Biochemist: This site mixes exposed hydrophobic side chains with polar and charged ones, so a binder has to cover a greasy surface while accommodating groups that prefer water. The target is an anti-sigma factor antagonist from Pseudonocardia, and the binder is an 85-residue minibinder.

Target sequence: MIHGTEHTGADGRAPVVPCPDILRVEVSESRPGVLVLSPVGEVDGASADVLRRAARDAVAATPRCLVVDLGRLTFCGSTGLVVLMDTRRDAEAAGVRFGTADGPPIVRRVLEITQLGPVLRHRETLDAALQELDA

Starting binder: SSLPDQFAEAAQRRDYKEIVRLARQIAKRLKKKADAGNEEARRGYEFVSRFLDKLDKGELSFEDYLKGFVIILDILMKLFGWKAQ

Predicted complex (target, then binder):
């Protein structure tokens, strides 16, 4: 089987499968009205729409709180951080409390340098973020 | 310290005069890379130039400032080899 599966994109609508292969977003409800988005993998220009759509859907569900858990990201470029900023703005407009948690050292360092931590209500752990937002 | 480090420190302090001064130096280096054929540097130069122009005209909201910082830091990592550590 020289080619096996050609990887030409079975769903036709998505870009070449690499977006799903490099980023997926898990959604869970830590308790009623508290949603946690957990992006897994890398957020860059090719995959940022995966995160943006998941975040848009989460805000549209109008939970009491929405937290993005960055702890399973291996990379988050500028496009990902812009998605988070847009999500916070949209969440605030919808009455949804928004926060972020964790992340690899490079992401946390960039949040510190840009002072986006307070803007994104960033906490070092998911538990701390949940305590902050669902108080 | 290096130009990227200086920019990161100025951004962290919200030292806007220093941010402008350093962004102009970053733009000059991006222009050199662009003139040498680096297309990504050309796009970075165009972005930084527009950011500076809007800043001079007072056309940037606070959110636009923050997005600009994030994008410039990304340029520094990709094109200048900057490690944000």
């Amino acid at each position: 089987m020289i080619h096996g599966t050609e990887h030409t994109g079975a769903d036709g609508r998505a870009p070449v499968v690499p977006c799903p292969d490099i980023l997926r977003v898990e959604v869970s409800e830590s308790r009623p009205g508290v949603l946690v988005l957990s992006p897994v993998g890398e957020v860059d220009g090719a995959s940022a729409d995966v995160l943006r759509r998941a975040a848009r859907d989460a805000v549209a569900a109008t939970p009491r709180c929405l937290v993005v858990d960055l702890g399973r990201l291996t990379f988050c470029g500028s496009t990902g951080l812009v998605v988070l900023m847009d999500t916070r703005r949209d969440a605030e407009a919808a009455g949804v409390r928004f926060g972020t948690a964790d992340g690899p050292p490079i992401v946390r360092r960039v949040l510190e340098i840009t002072q986006l931590g307070p803007v994104l209500r960033h906490r070092e752990t998911l538990d701390a973020a949940l305590q902050e937002l669902d108080a | 310290s290096s130009l990227p480090d200086q920019f990161a420190e100025a951004a962290q302090r919200r030292d806007y005069k220093e941010i402008v001064r350093l962004a102009r130096q970053i733009a000059k280096r991006l222009k050199k890379k662009a003139d040498a054929g680096n297309e990504e540097a050309r796009r970075g130069y165009e972005f930084v130039s527009r950011f500076l122009d809007k800043l001079d005209k007072g056309e940037l909201s606070f959110e636009d400032y923050l997005k600009g910082f994030v994008i410039i830091l990304d340029i520094l990592m990709k094109l200048f080899g900057w490690k944000a550590q």

How do they meet?

Structural biologist: Mainly through the binder's fourth helix, with help from its first helix and two loop regions. All the structures and binding effects discussed here come from a prediction model, and none from laboratory measurement. Each variant is compared with the running best, initially the starting binder.

Biochemist: In the fourth helix, binder M77 rests against target I106. What does M77->L do?

Structural biologist: Predicted affinity falls sharply. The model cannot place this variant reliably, so there are no new contacts to read. Perhaps branched leucine lacks the reach and flexibility that methionine needs here.

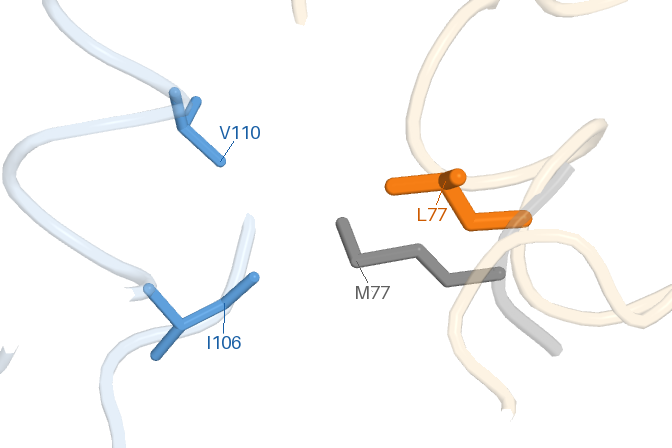
M77->L near target I106 and V110, with the old side chain gray, the new one orange and target residues blue. Here and below, any dashes link polar atoms that lie close in one sampled model; the text counts only contacts that most of the models share.

Biochemist: Binder R14, in a loop, lies against target Q115 and hydrogen-bonds to it. How about R14->G?

Structural biologist: That variant is predicted to bind far more weakly, again without a trustworthy arrangement of the complex. Glycine removes the whole side chain and may also loosen the loop.

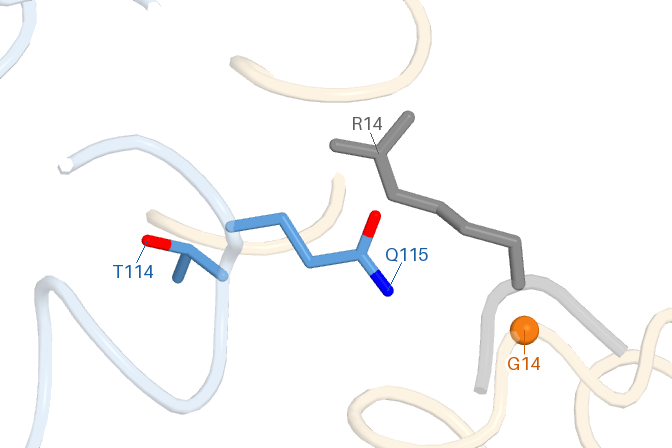
R14->G beside target T114 and Q115.

Biochemist: L66->M changes a fourth-helix leucine that touches target M85 and L116. What happens?

Structural biologist: Predicted affinity is about the same, so leucine stays. Methionine keeps the contact with target L116, though not M85, suggesting some latitude in hydrophobic shape.

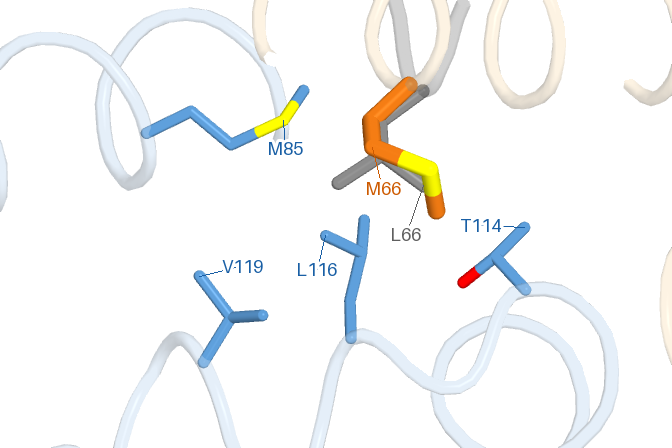
L66->M among target M85, T114, L116 and V119.

Biochemist: The binder's terminal residue, Q85, has no steady partner on the target. What about Q85->D?

Structural biologist: It is predicted to bind more weakly. The aspartate only grazes target R109, and the contacts do not explain the decline.

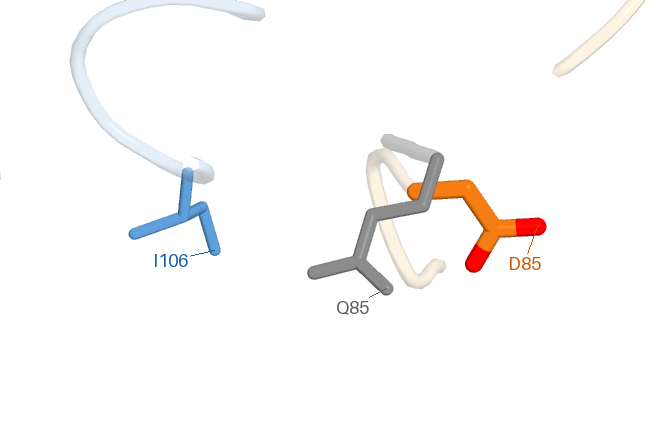
Q85->D with target I106.

Biochemist: Back at binder R14 and its hydrogen bond to target Q115, what does R14->L give?

Structural biologist: Predicted affinity falls. Leucine hardly reaches target Q115, and binder L73 loses its contact with target I113. Hydrophobic bulk seems a poor substitute for arginine's length and polar tip.

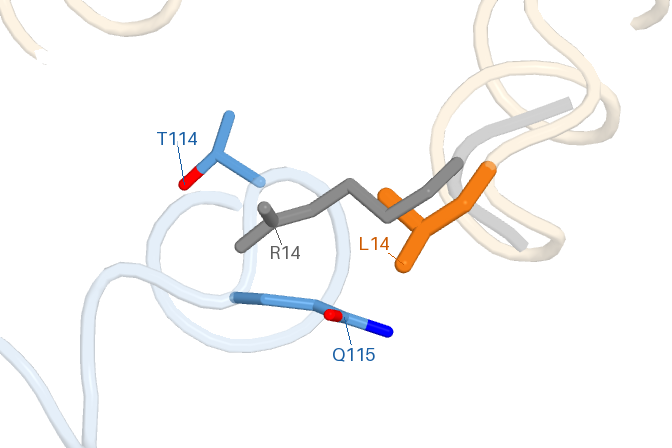
R14->L beside target T114 and Q115.

Biochemist: In the first helix, binder Q12 leans on target I113, and its backbone hydrogen-bonds to target Q115. How does Q12->V fare?

Structural biologist: This variant is predicted to bind more weakly. Valine still meets target I113, but the backbone bond is gone. Its branching close to the main chain, generally unfavorable in helices, may disturb the local geometry.

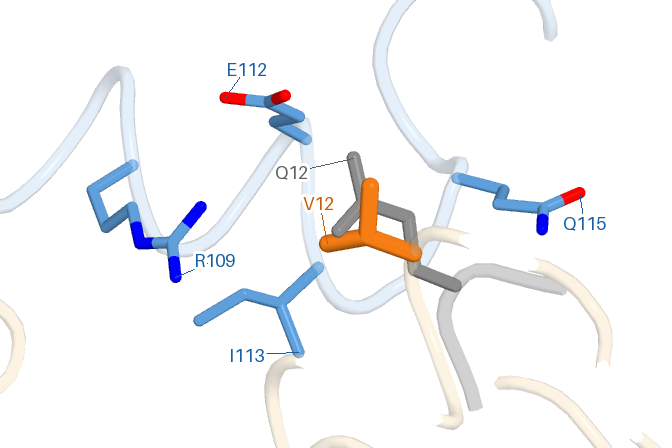
Q12->V near target R109, E112, I113 and Q115.

Biochemist: Binder D74, in the fourth helix, touches target S78 and hydrogen-bonds to it. And D74->E?

Structural biologist: Predicted affinity rises, and this becomes the running best. Glutamate hydrogen-bonds to both the side chain and backbone of target S78, and also contacts target G77. The extra methylene probably lets the same charged group reach both donors.

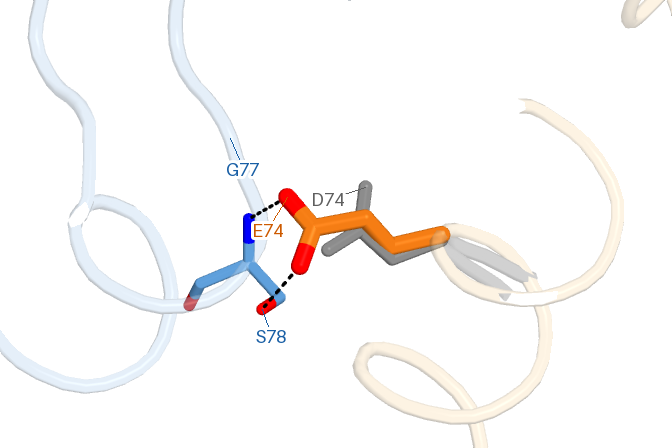
D74->E beside target G77 and S78.

Biochemist: With E74 in the binder, R14 still bonds to target Q115. What does R14->G do in this setting?

Structural biologist: There is a large fall in predicted affinity. Glycine makes only glancing contact with target Q115, so the gain at binder position 74 apparently cannot cover for the missing arginine.

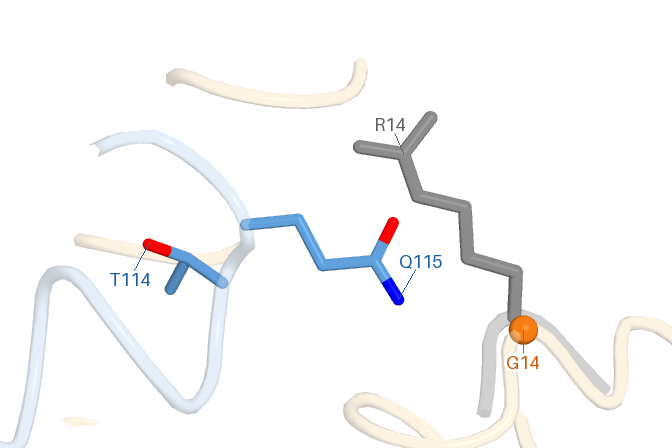
R14->G in the E74 binder, with target T114 and Q115.

Biochemist: Binder E63, in the fourth helix, sits near the like charge of target D86 but forms a salt bridge with target R88. What comes of E63->Q?

Structural biologist: The variant is predicted to bind much more weakly, and its placement on the target is uncertain. Glutamine is similar in size but neutral, so I infer that attraction to the target's arginine matters more than repulsion from its aspartate.

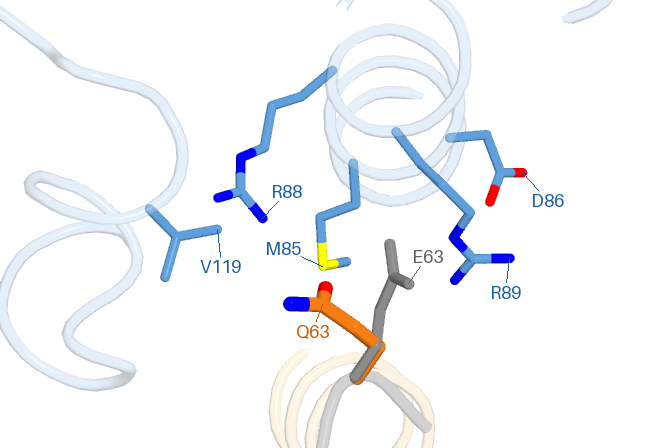
E63->Q near target M85, D86, R88, R89 and V119.

Biochemist: What about Q12->K, replacing the glutamine that touches target I113 and bonds through its backbone to target Q115?

Structural biologist: Predicted affinity holds about level, and glutamine stays. Lysine keeps the backbone bond and trades packing against target I113 for a salt bridge with target E112. Considering valine too, a long side chain compatible with that backbone bond may be what counts.

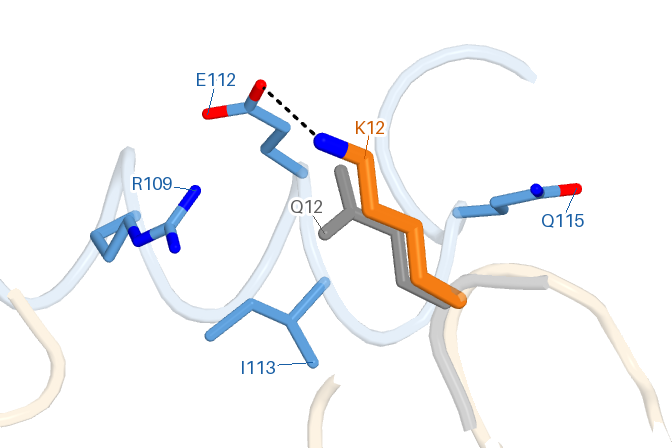
Q12->K near target R109, E112, I113 and Q115.

Biochemist: In the binder's tail, A84 just brushes target I106, R109 and I113. What is the effect of A84->P?

Structural biologist: It is predicted to bind far more tightly, so P84 joins E74 in the running best. Proline settles against target I106. Its ring offers more hydrophobic surface and restricts the backbone, which may lower the cost of ordering the tail.

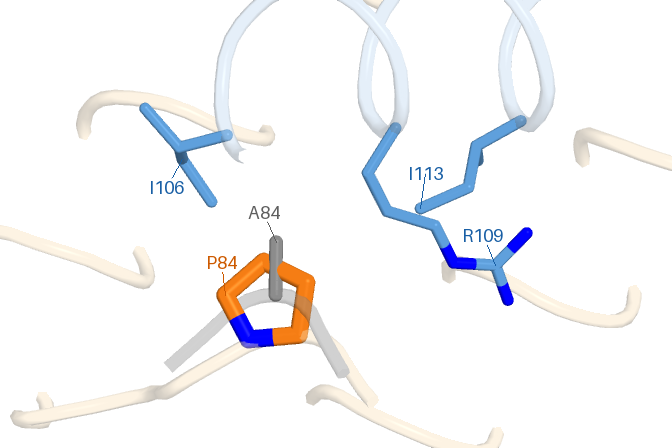
A84->P with target I106, R109 and I113.

Biochemist: Binder F69, in the fourth helix, makes marginal contact with target T114. How does F69->L compare?

Structural biologist: Predicted affinity rises, and L69 is carried forward too. Leucine fits against target T114, while binder E63 gains a salt bridge with target R89. The smaller side chain may let the helix seat better.

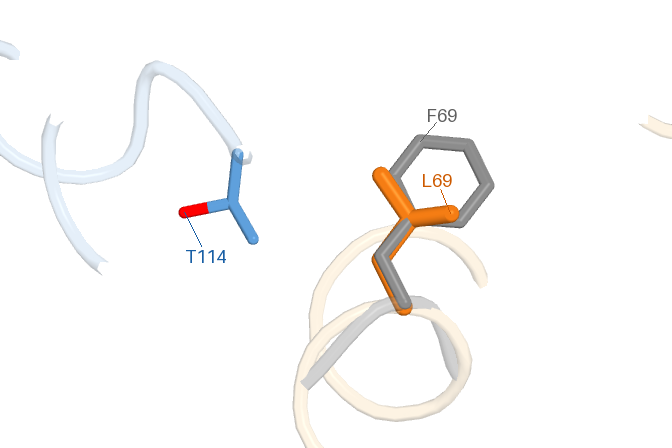
F69->L beside target T114.

Biochemist: Next door, binder V70 sits against target S78 and L81. What follows from V70->Q?

Structural biologist: Predicted affinity falls steeply. Of those two partners, glutamine keeps only L81, and binder L66 shifts from target L116 to target M85. A longer, polar side chain probably fits poorly here and pays a price for shedding water.

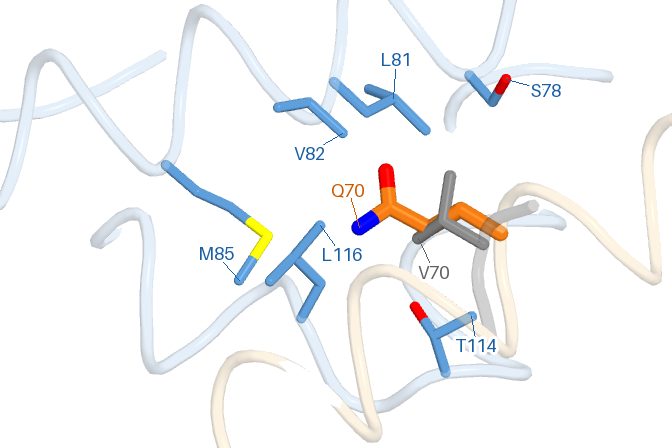
V70->Q among target S78, L81, V82, M85, T114 and L116.

Biochemist: In the first helix, binder A11 lightly contacts target I113 and Q115. What about A11->E?

Structural biologist: That variant is predicted to bind far more weakly. Glutamate does lie against target I113, but binder E63 loses its bridge to target R89, and binder L69 loses target T114. A charge beside a hydrophobic residue may be costly enough to shift the whole interface.

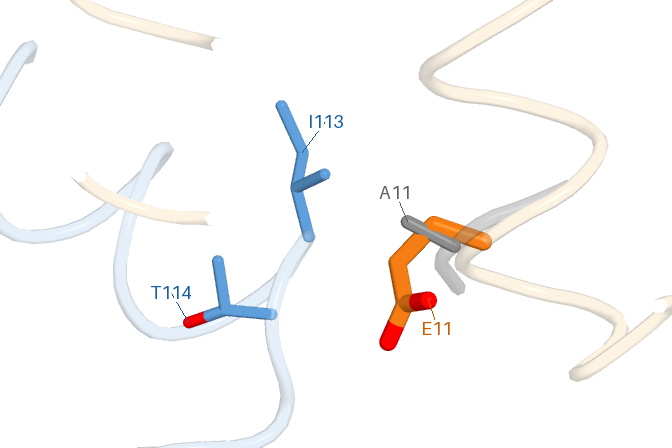
A11->E near target I113 and T114.

Biochemist: In the running best, E63 pairs with target R89 and remains close to target D86. What does E63->D change?

Structural biologist: Predicted affinity hardly moves, so glutamate is retained. Aspartate, still near target D86, pairs with target R88 instead, and binder L66 picks up target M85. Given the glutamine result, the negative charge appears to matter more than length.

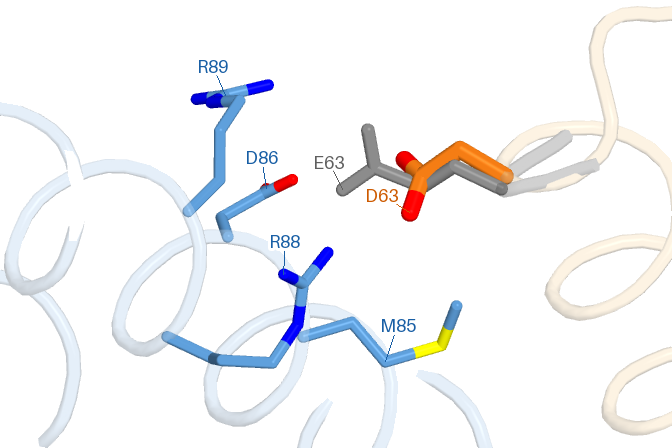
E63->D near target M85, D86, R88 and R89.

Biochemist: And A11->L, at the alanine that skims target I113 and Q115?

Structural biologist: It is predicted to bind about as tightly, and alanine stays. Leucine contacts target I113, and its backbone bonds to target Q115. Binder Q12 gains a hydrogen bond to target R109 but loses its backbone bond with target I113. Binder L66 gains target M85, while binder L69 loses target T114. These exchanges may cancel, which suggests that glutamate's problem here is charge more than size.

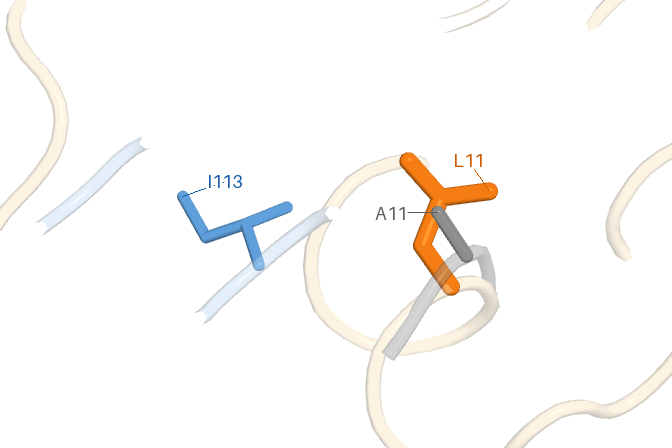
A11->L beside target I113.

Biochemist: Binder L66 rests on target L116 in the running best. How does L66->Y do?

Structural biologist: Predicted affinity is essentially unchanged, so leucine remains. Tyrosine reaches both L116 and V119 on the target, and binder F62 also meets V119. As with methionine, the position seems tolerant, and added contacts need not bring a benefit.

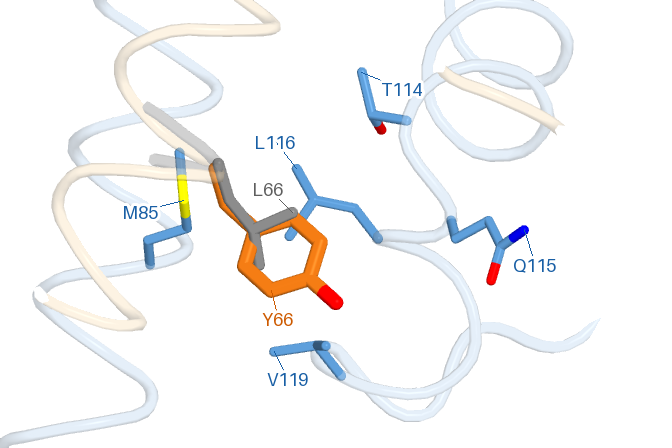
L66->Y among target M85, T114, Q115, L116 and V119.

Biochemist: Which design ranks highest overall?

Structural biologist: The one combining D74->E, A84->P and F69->L. It is predicted to bind far more tightly than the starting binder, and its interface is modelled with confidence.

Its sequence: SSLPDQFAEAAQRRDYKEIVRLARQIAKRLKKKADAGNEEARRGYEFVSRFLDKLDKGELSFEDYLKGLVIILEILMKLFGWKPQ

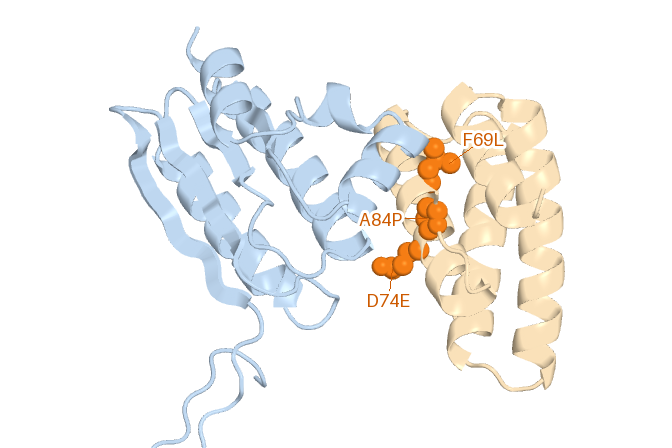
The whole final complex, with the target pale blue, the binder pale orange and the side chains from F69->L, D74->E and A84->P as orange spheres.

Biochemist: So what does this target want from a binder?

Structural biologist: The predictions favor hydrophobic side chains of particular shapes: binder V70 against target S78 and L81, L69 against target T114, and both M77 and P84 against target I106. Binder position 66, over target L116, accepts leucine, methionine or tyrosine. Binder A8, L73 and W82 cover target I113, and binder K67 pairs with target D86, though no variant tests those four.

Among polar contacts, the predictions favor glutamate at binder position 74 to reach target S78, either acid at 63 for target R88 or R89, and arginine at 14 against target Q115. Glutamine or lysine at binder position 12 preserves the backbone bond to that same Q115.

On the binder, they argue against neutralizing position 63 with glutamine, shortening 14 to glycine or leucine, and placing valine at 12, glutamine at 70 or an acid at 11 or 85. Even leucine for methionine at 77, conservative as it looks, is predicted to cost a great deal of affinity.